The target was a fungal 5-hydroxyisourate hydrolase.

Target sequence: MSAPARPFITCHVLETVSGRPAPDMRVTLSLLSPKRSNLSSPTTFTATTNSDGRVTAWQSTNDSGTSDLKSDEQMNWSLVFATEEFYGKGKTFWPEVELKFCTDKDERHYHVPLLLGPWSYTTYRGS

Starting minibinder sequence: GIRKWMMDDDAFIVIDRPDGSTLALHAEKDEDDEDEDGRASLTGLALILENGIVVKQVLFTLTYPASTSFAKAVEMALARAIELLSQ

Structure prediction before any mutation:
């Protein structure tokens, strides 16, 4: 058995108050467009950040089979971070953080860091 | 205080400054660069936070000789971030 391949989308949560990664955060990744023709909801994947605050593998929450995405289509995605669950009720301004971004077919990988605090966050396209 | 978290391909540094603000730096080694000229690069995002609110930020890239350890490259990134945030 070979090690699993790196997924097309990865993310990394770094918590600014503690100065440490944010482990055990639930993250949902959704393909917003193009829509799969035989599904009533977007193709969705879930994960929990590891001890390094990273998502390096996703689990499908839909019975999605193979992606119907054509190699020449631009894709729009959503990452949703369960920030209230992580910080605790009443401990953050963010009930969740949603990042929408697009990807091109010509790239092999996209990385999305989130520098997260209870009252502000910043993101950028990583590598 | 200074809090550092370092991995092979990225680092997170958070510094409490004397004026009560916080500097946070995330530096990540760029994976898509080829070392054709014997150089590597990283991308850095540096923030100044006051009372948990980002009040200043800078996103930058830094190239460095590929023979440079990543730990040394991160030191260079911190110096660069401080320089840029002072503008």
């Amino acid at each position: 058995m070979s090690a699993p391949a790196r997924p097309f989308i990865t993310c990394h949560v770094l918590e600014t108050v503690s100065g440490r990664p944010a482990p055990d955060m639930r993250v949902t990744l959704s393909l917003l467009s193009p829509k799969r023709s035989n599904l009533s909801s977007p193709t969705t994947f879930t994960a929990t950040t590891n001890s390094d605050g990273r998502v390096t593998a996703w689990q499908s929450t839909n019975d999605s089979g193979t992606s119907d995405l054509k190699s020449d289509e631009q894709m729009n995605w959503s990452l949703v971070f369960a920030t209230e669950e992580f910080y605790g009720k009443g401990k953050t301004f963010w009930p969740e953080v949603e990042l929408k971004f697009c990807t091109d077919k010509d790239e092999r990988h996209y990385h999305v860091p989130l520098l997260l605090g209870p009252w502000s966050y910043t993101t950028y396209r990583g590598s | 205080g200074i809090r550092k978290w370092m991995m092979d391909d990225d680092a997170f540094i958070v510094i409490d400054r004397p004026d009560g603000s916080t500097l946070a730096l995330h530096a990540e080694k760029d994976e898509d660069d080829e070392d054709e000229d014997g150089r590597a690069s990283l991308t850095g995002l540096a923030l100044i936070l006051e009372n948990g609110i980002v009040v200043k930020q800078v996103l930058f890239t830094l190239t460095y000789p590929a023979s440079t350890s990543f730990a040394k490259a991160v030191e260079m990134a911190l110096a660069r971030a401080i320089e840029l945030l002072s503008q």

All structures and binding effects described here were computed, so they are predictions and not experimental measurements.

The first variant carried the binder edit D30N, and predicted binding was essentially unchanged. In its loop, D30 had only grazed the target's S127, whereas the neutral amide of N30 formed a hydrogen bond with it. The added bond brought no clear benefit, and the starting sequence remained the working design.

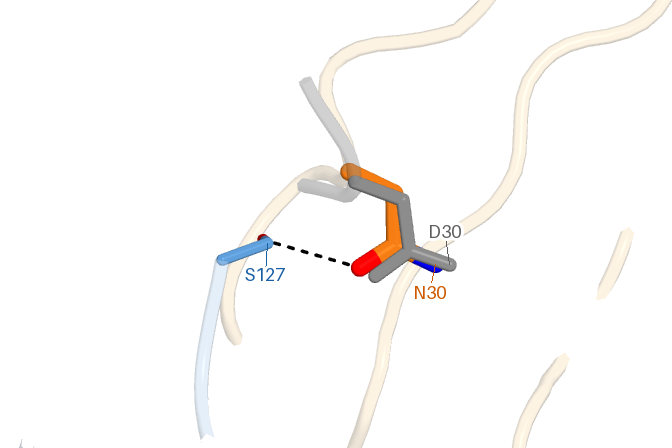
The D30N edit is shown beside target S127, with the old side chain in gray, the new one in orange and the target in blue. Here and below, any dashes link polar atoms that lie close in one sampled model; a bond that most other predictions lack is treated as absent in the text.

With L49F/L59I, predicted binding was weaker. On binder strand 4, L49 had made only glancing contact with target T16 and S120, and the larger F49 settled against T16. On strand 5, I59 lay against target Y124 as the leucine had. These contacts did not explain the decline, and the pair was discarded.

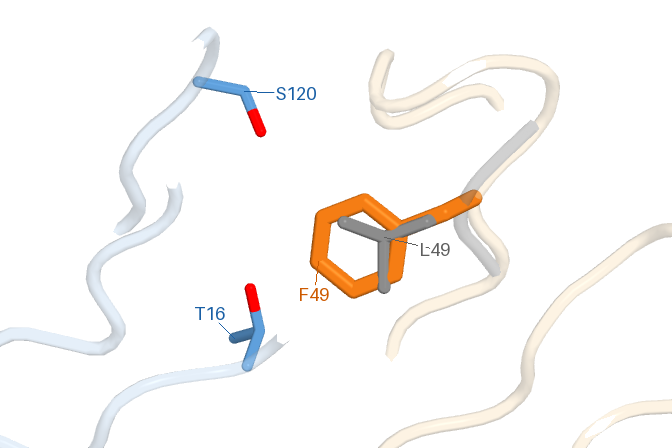
The L49F edit is shown with target T16 and S120.

L45P left predicted binding about where it was. In binder strand 4, proline kept the leucine's contacts with target L115 and Y124 but not with T122, which formed a hydrogen bond with binder Q57 instead. Binder F12 lost touch with target L115, T43 with target Y124, and D9 gave up its salt bridge to target R54. Proline usually suits strands poorly, so the tolerance was notable, but the edit was not kept.

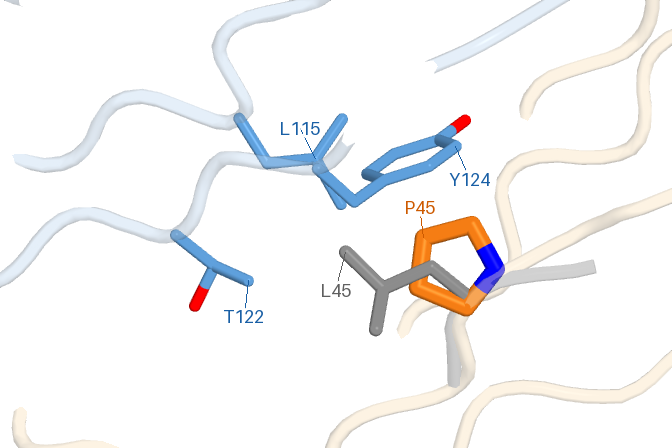
The L45P edit is shown with target L115, T122 and Y124.

V14R was predicted to diminish binding. The valine on binder strand 2 had rested on target G19. Arginine retained that contact, reached target V17 and made hydrogen bonds to the backbone of T16 and V17. The cost of confining a long, charged side chain may have outweighed those bonds, although the contacts alone did not show why. Valine was retained.

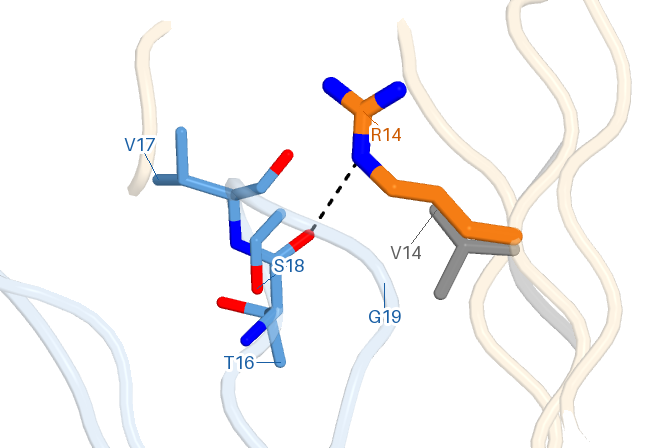
The V14R edit is shown with target T16, V17, S18 and G19.

The variant F12Q/L59Y was far inferior by the score. On binder strand 2, F12 had covered a broad patch formed by target L14, E15, T16, G19, R20 and L115. Glutamine touched only L14 and G19, with a hydrogen bond to the G19 backbone. Binder Y59 still met target Y124, while binder W5 lost contact with target D52. A polar group on a partly hydrophobic patch was a plausible cause, but the edits were not tested separately, and neither was kept.

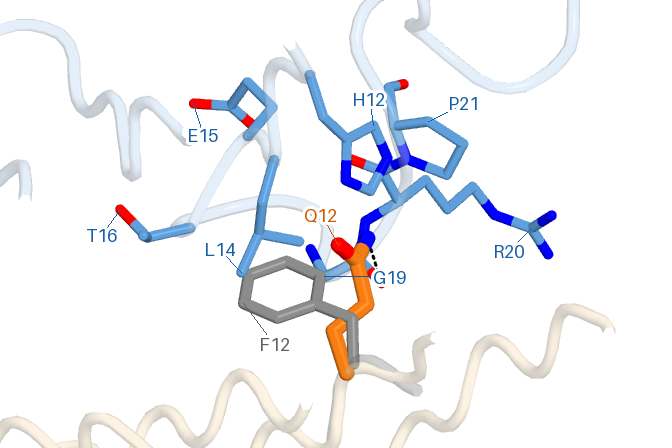
The F12Q edit is shown with target H12, L14, E15, T16, G19, R20 and P21.

For L47T/L59S, predicted binding was greatly reduced. Binder L47, on strand 4, had lain against target L115 and T122, and binder L59 against target Y124. Neither of the smaller, polar replacements held a stable contact. Binder F12 also lost target R20 and L115, and binder T43 lost target Y124, although binder Q57 gained a hydrogen bond to target T122. The pair probably stripped away too much hydrophobic packing, and it was rejected.

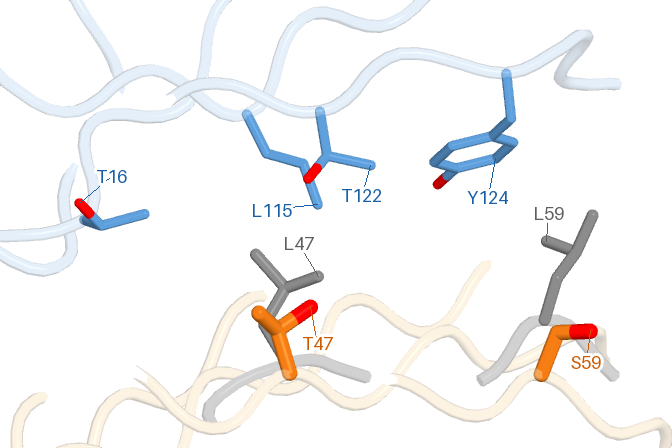
The L47T/L59S edits are shown with target T16, L115, T122 and Y124.

F12Y/G52V gave weaker predicted binding. Binder Y12 sat differently from the phenylalanine, lying against target H12, V13, L14 and L115 and forming hydrogen bonds to the backbone of H12 and L114. In a binder loop, V52 exchanged the glycine's backbone hydrogen bond to target S120 for contact with target V17 and W119.

Nearby, binder W5 shifted from target H12 and L14 toward R20. Binder R3 lost its bond to target S18 and came close to the similarly charged R20. This rearrangement may have cost more than the new contacts returned, and the working design stayed as it was.

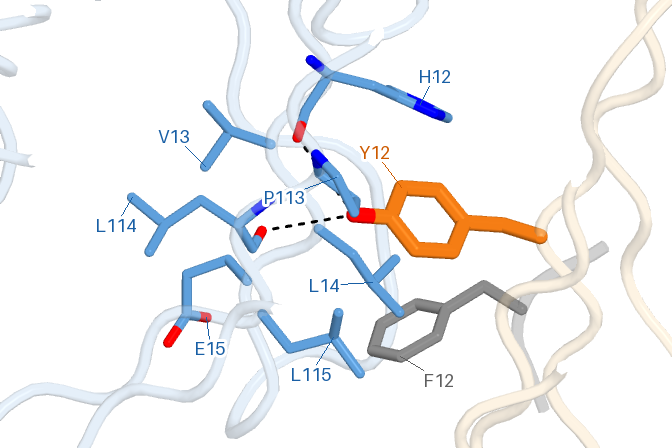
The F12Y edit is shown with target H12, V13, L14, E15, P113, L114 and L115.

L49I made little difference to predicted binding and was not adopted. Like the phenylalanine tried earlier, isoleucine turned a marginal contact with target T16 into a firmer one. Neither variant gave evidence that closer packing from this binder position was useful.

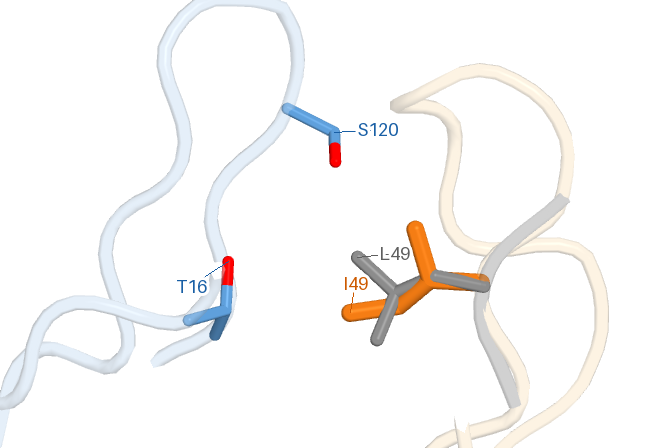
The L49I edit is shown with target T16 and S120.

Predicted binding was much weaker with L47W/L59I. Binder W47 kept contact with target L115 but lost T122, and binder I59 this time had no lasting hold on target Y124. Binder W5 and M7 both left target D52 and met R20 and R54, respectively, while W5 also lost target H12. The bulky indole may have disturbed the fit between the surfaces, but L59I had appeared in another weaker variant and could have shared responsibility. Both leucines were retained.

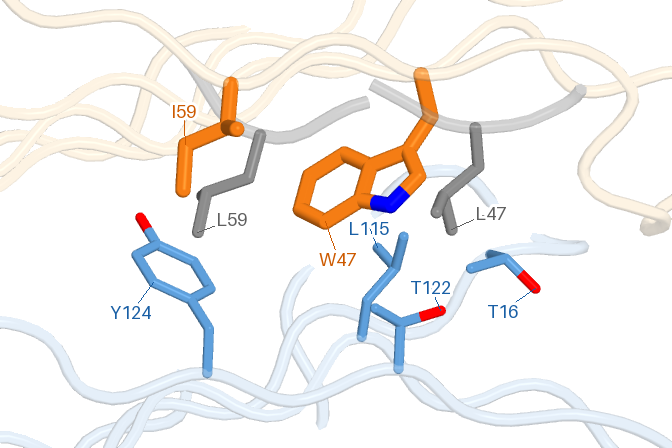
The L47W/L59I edits are shown with target T16, L115, T122 and Y124.

R3D/L45A reduced predicted binding. On binder strand 1, R3 had made hydrogen bonds to the backbone of target V17 and S18, whereas the short, acidic D3 only skimmed S18 and G19. Binder A45 retained target Y124 but no longer reached L115 or T122, and binder F12 lost target R20 and L115. Since proline had been tolerated at position 45, suspicion fell somewhat more on the loss of arginine, without being conclusive. The pair was dropped.

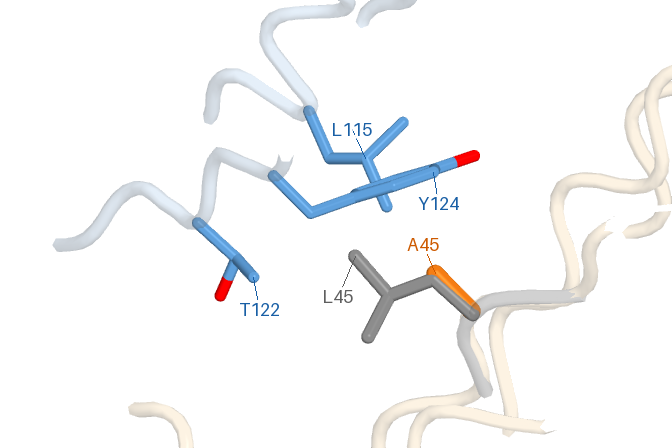
The L45A edit is shown with target L115, T122 and Y124.

F12T/L47F was predicted to diminish binding severely. The binder could no longer be placed reliably on the target, so no new contacts could be interpreted. The variant had changed both of the side chains that met target L115 from these positions, making one smaller and more polar and the other bulkier. Either change might have spoiled the fit, and neither was carried forward.

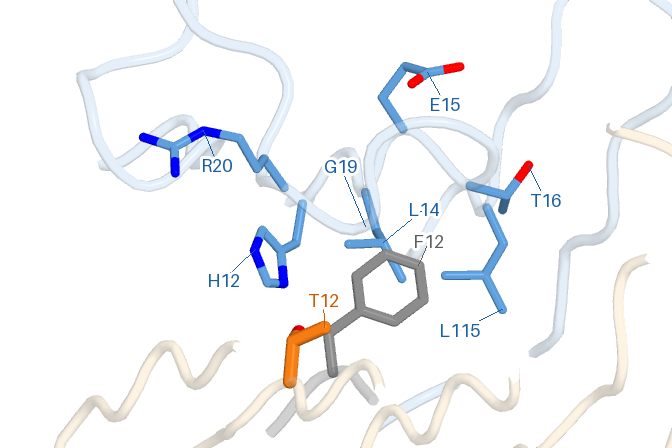
The F12T edit is shown with target H12, L14, E15, T16, G19, R20 and L115.

With F12L/V54I, predicted binding was stronger. Binder L12 covered less than the phenylalanine had, but kept a nonpolar side chain against target L14, G19 and R20. On binder strand 5, I54 preserved the valine's backbone hydrogen bond to target S120 and added packing against S120, Y121 and T122. Binder Q57 gained a hydrogen bond to target T122, while binder G52 lost its bond to target S120.

The extra methylene of isoleucine plausibly filled space along this target loop, though the gain could not be assigned to either edit alone. Both were carried forward in the new working design.

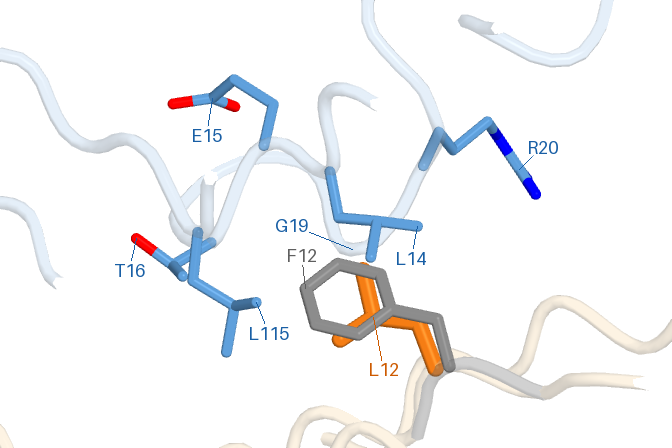
The F12L edit is shown with target L14, E15, T16, G19, R20 and L115.

On this background, R3M was inferior by the score. Methionine rested against target S18 but could not reproduce the arginine's hydrogen bonds to the backbone of V17 and S18. Together with the earlier aspartate variant, this suggested that the binder needed a long hydrogen-bond donor here to reach the target's backbone carbonyls. Arginine stayed.

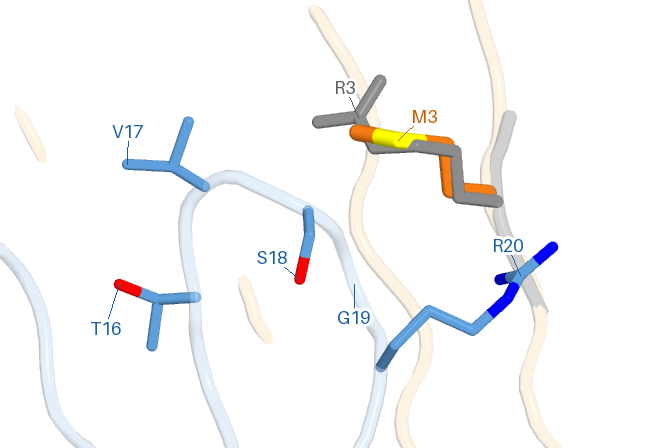
The R3M edit is shown with target T16, V17, S18, G19 and R20.

Predicted binding was practically unchanged by K72D. The position lay in the binder's helix, where neither lysine nor aspartate made a persistent contact with the target. That probably explained why even a charge reversal mattered so little, and the edit was not retained.

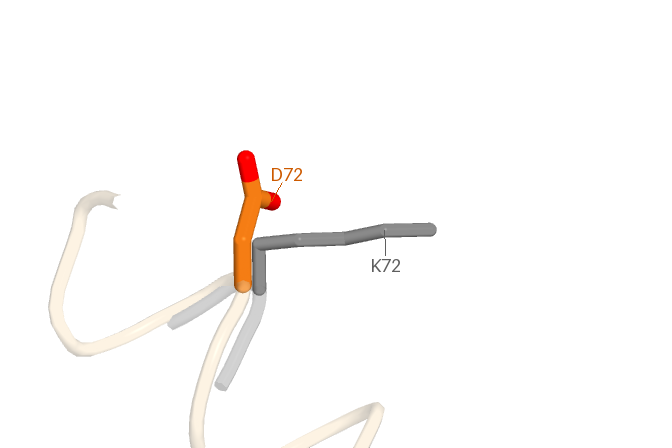
The K72D edit is shown with no target residue near enough to be drawn.

I53Q also had no clear effect on predicted binding. The isoleucine on binder strand 5 had leaned on target W119, whereas glutamine only brushed W119 and S120. Meanwhile, binder G52 recovered its backbone hydrogen bond to target S120. Either the changes offset each other or the tryptophan contact contributed little. The working design kept I53.

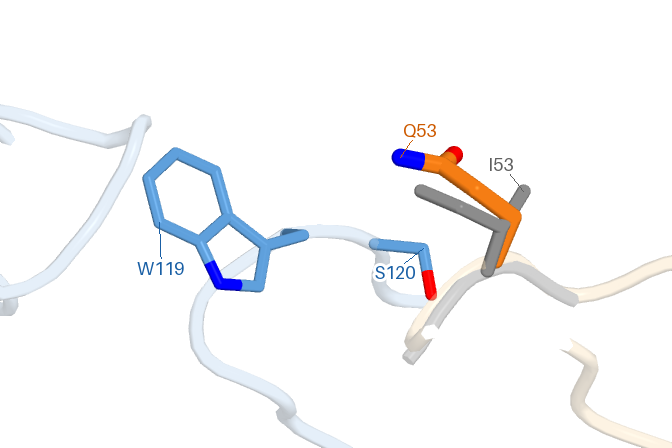
The I53Q edit is shown with target W119 and S120.

M7D was predicted to boost binding. In the loop after binder strand 1, methionine had lain against target D52. Aspartate formed a salt bridge with target R54, while binder D9 lost its own bridge to that residue. Binder W5, D10 and H26 gained packing against target R20, H12 and Y124, respectively, and binder L45 lost target T122.

A better-placed charge pair and closer packing nearby apparently outweighed any repulsion between the new carboxylate and target D52. The edit joined F12L/V54I in the working design.

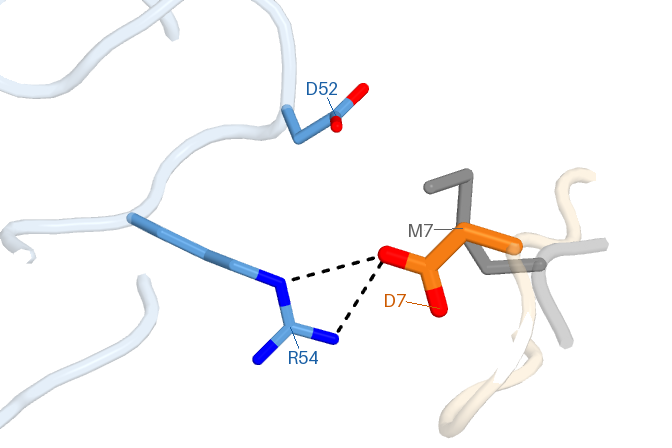
The M7D edit is shown with target D52 and R54.

L59R weakened predicted binding and was discarded. Leucine had packed against the ring of target Y124, whereas arginine made only slight contact with Y124 and the positively charged R125. Binder T43 also lost target Y124, and binder E28 traded a hydrogen bond to target S127 for simple packing. As the only edit made alone at position 59, it gave the clearest sign that leucine suited this spot, probably through its shape as well as its hydrophobicity.

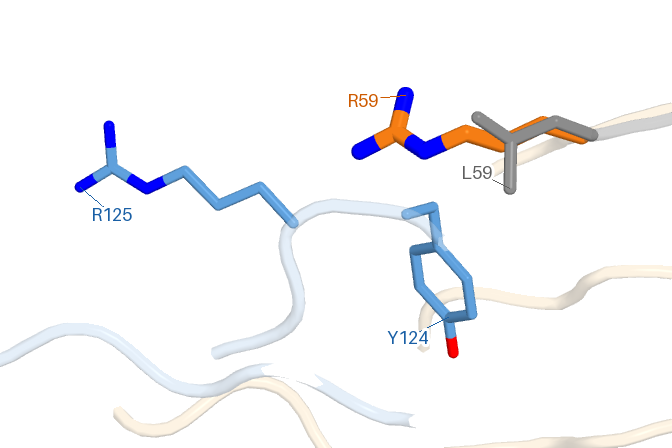
The L59R edit is shown with target Y124 and R125.

With K4T, predicted binding held roughly steady. On binder strand 1, K4 had made a backbone hydrogen bond to target R20, whereas T4 only grazed target G19 and R20. That bond seemed to contribute little, and lysine remained in the working design.

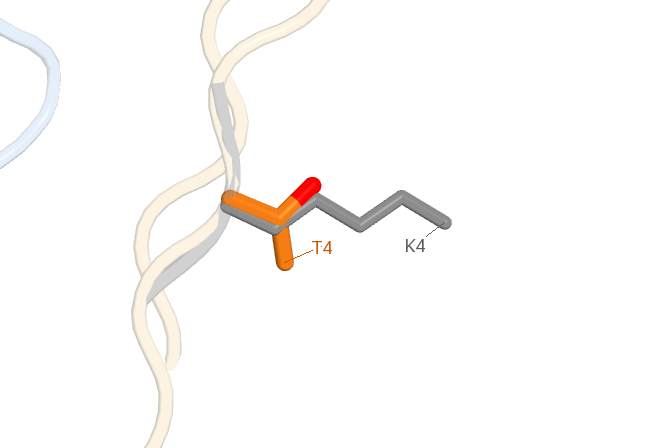
The K4T edit is shown without any target residue close enough to be drawn.

L47M left predicted binding essentially unchanged. Methionine maintained the leucine's contacts with target L115 and T122, and binder L45 regained T122. A flexible, nonpolar side chain of similar size therefore appeared acceptable, whereas threonine, tryptophan and phenylalanine had each belonged to a much weaker paired variant. The edit was not adopted.

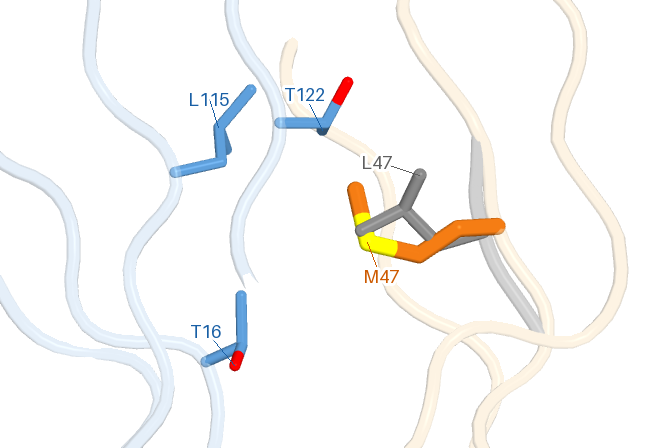
The L47M edit is shown with target T16, L115 and T122.

The best design overall combined M7D/F12L/V54I. Its predicted binding was far stronger than that of the starting design, and its interface was modelled with confidence.

Final sequence: GIRKWMDDDDALIVIDRPDGSTLALHAEKDEDDEDEDGRASLTGLALILENGIIVKQVLFTLTYPASTSFAKAVEMALARAIELLSQ

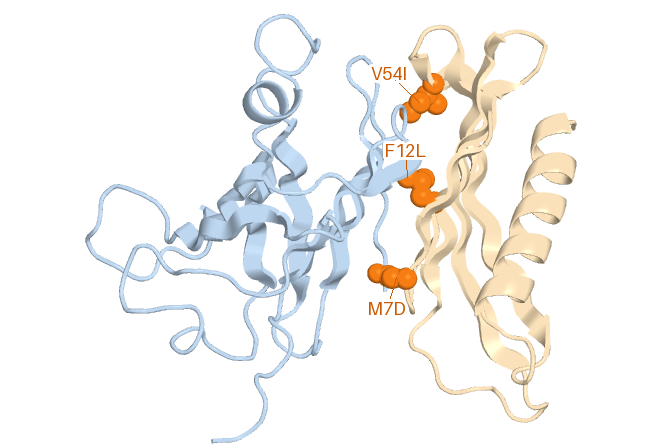
The whole final complex is shown with the target in pale blue, the binder in pale orange and the side chains that differ from the start as orange spheres.

For this target, the predictions favored medium-sized nonpolar side chains across the binder's sheet: leucine at position 12 against target L14, G19 and R20, leucine or methionine at 47 against target L115 and T122, isoleucine at 54 along target S120 to T122, and leucine at 59 against target Y124. The support for positions 12 and 54 came from a joint change. Around this core, they favored arginine at binder position 3 for the backbone of target V17 and S18, and aspartate at 7 for target R54. Binder W5, D10, H26, E28 and E31 also made extensive or polar contacts, but were never varied.

The predictions disfavored arginine at binder positions 14 and 59 and the removal of arginine at 3. On the less direct evidence of paired edits, they also argued against polar residues at 12 and small polar or aromatic ones at 47. Positions 4, 30, 45, 49, 53 and 72 each tolerated a substitution. Added hydrogen bonds alone did not reliably improve predicted binding, which appeared to depend more on side chains whose size and chemistry matched the surface opposite them.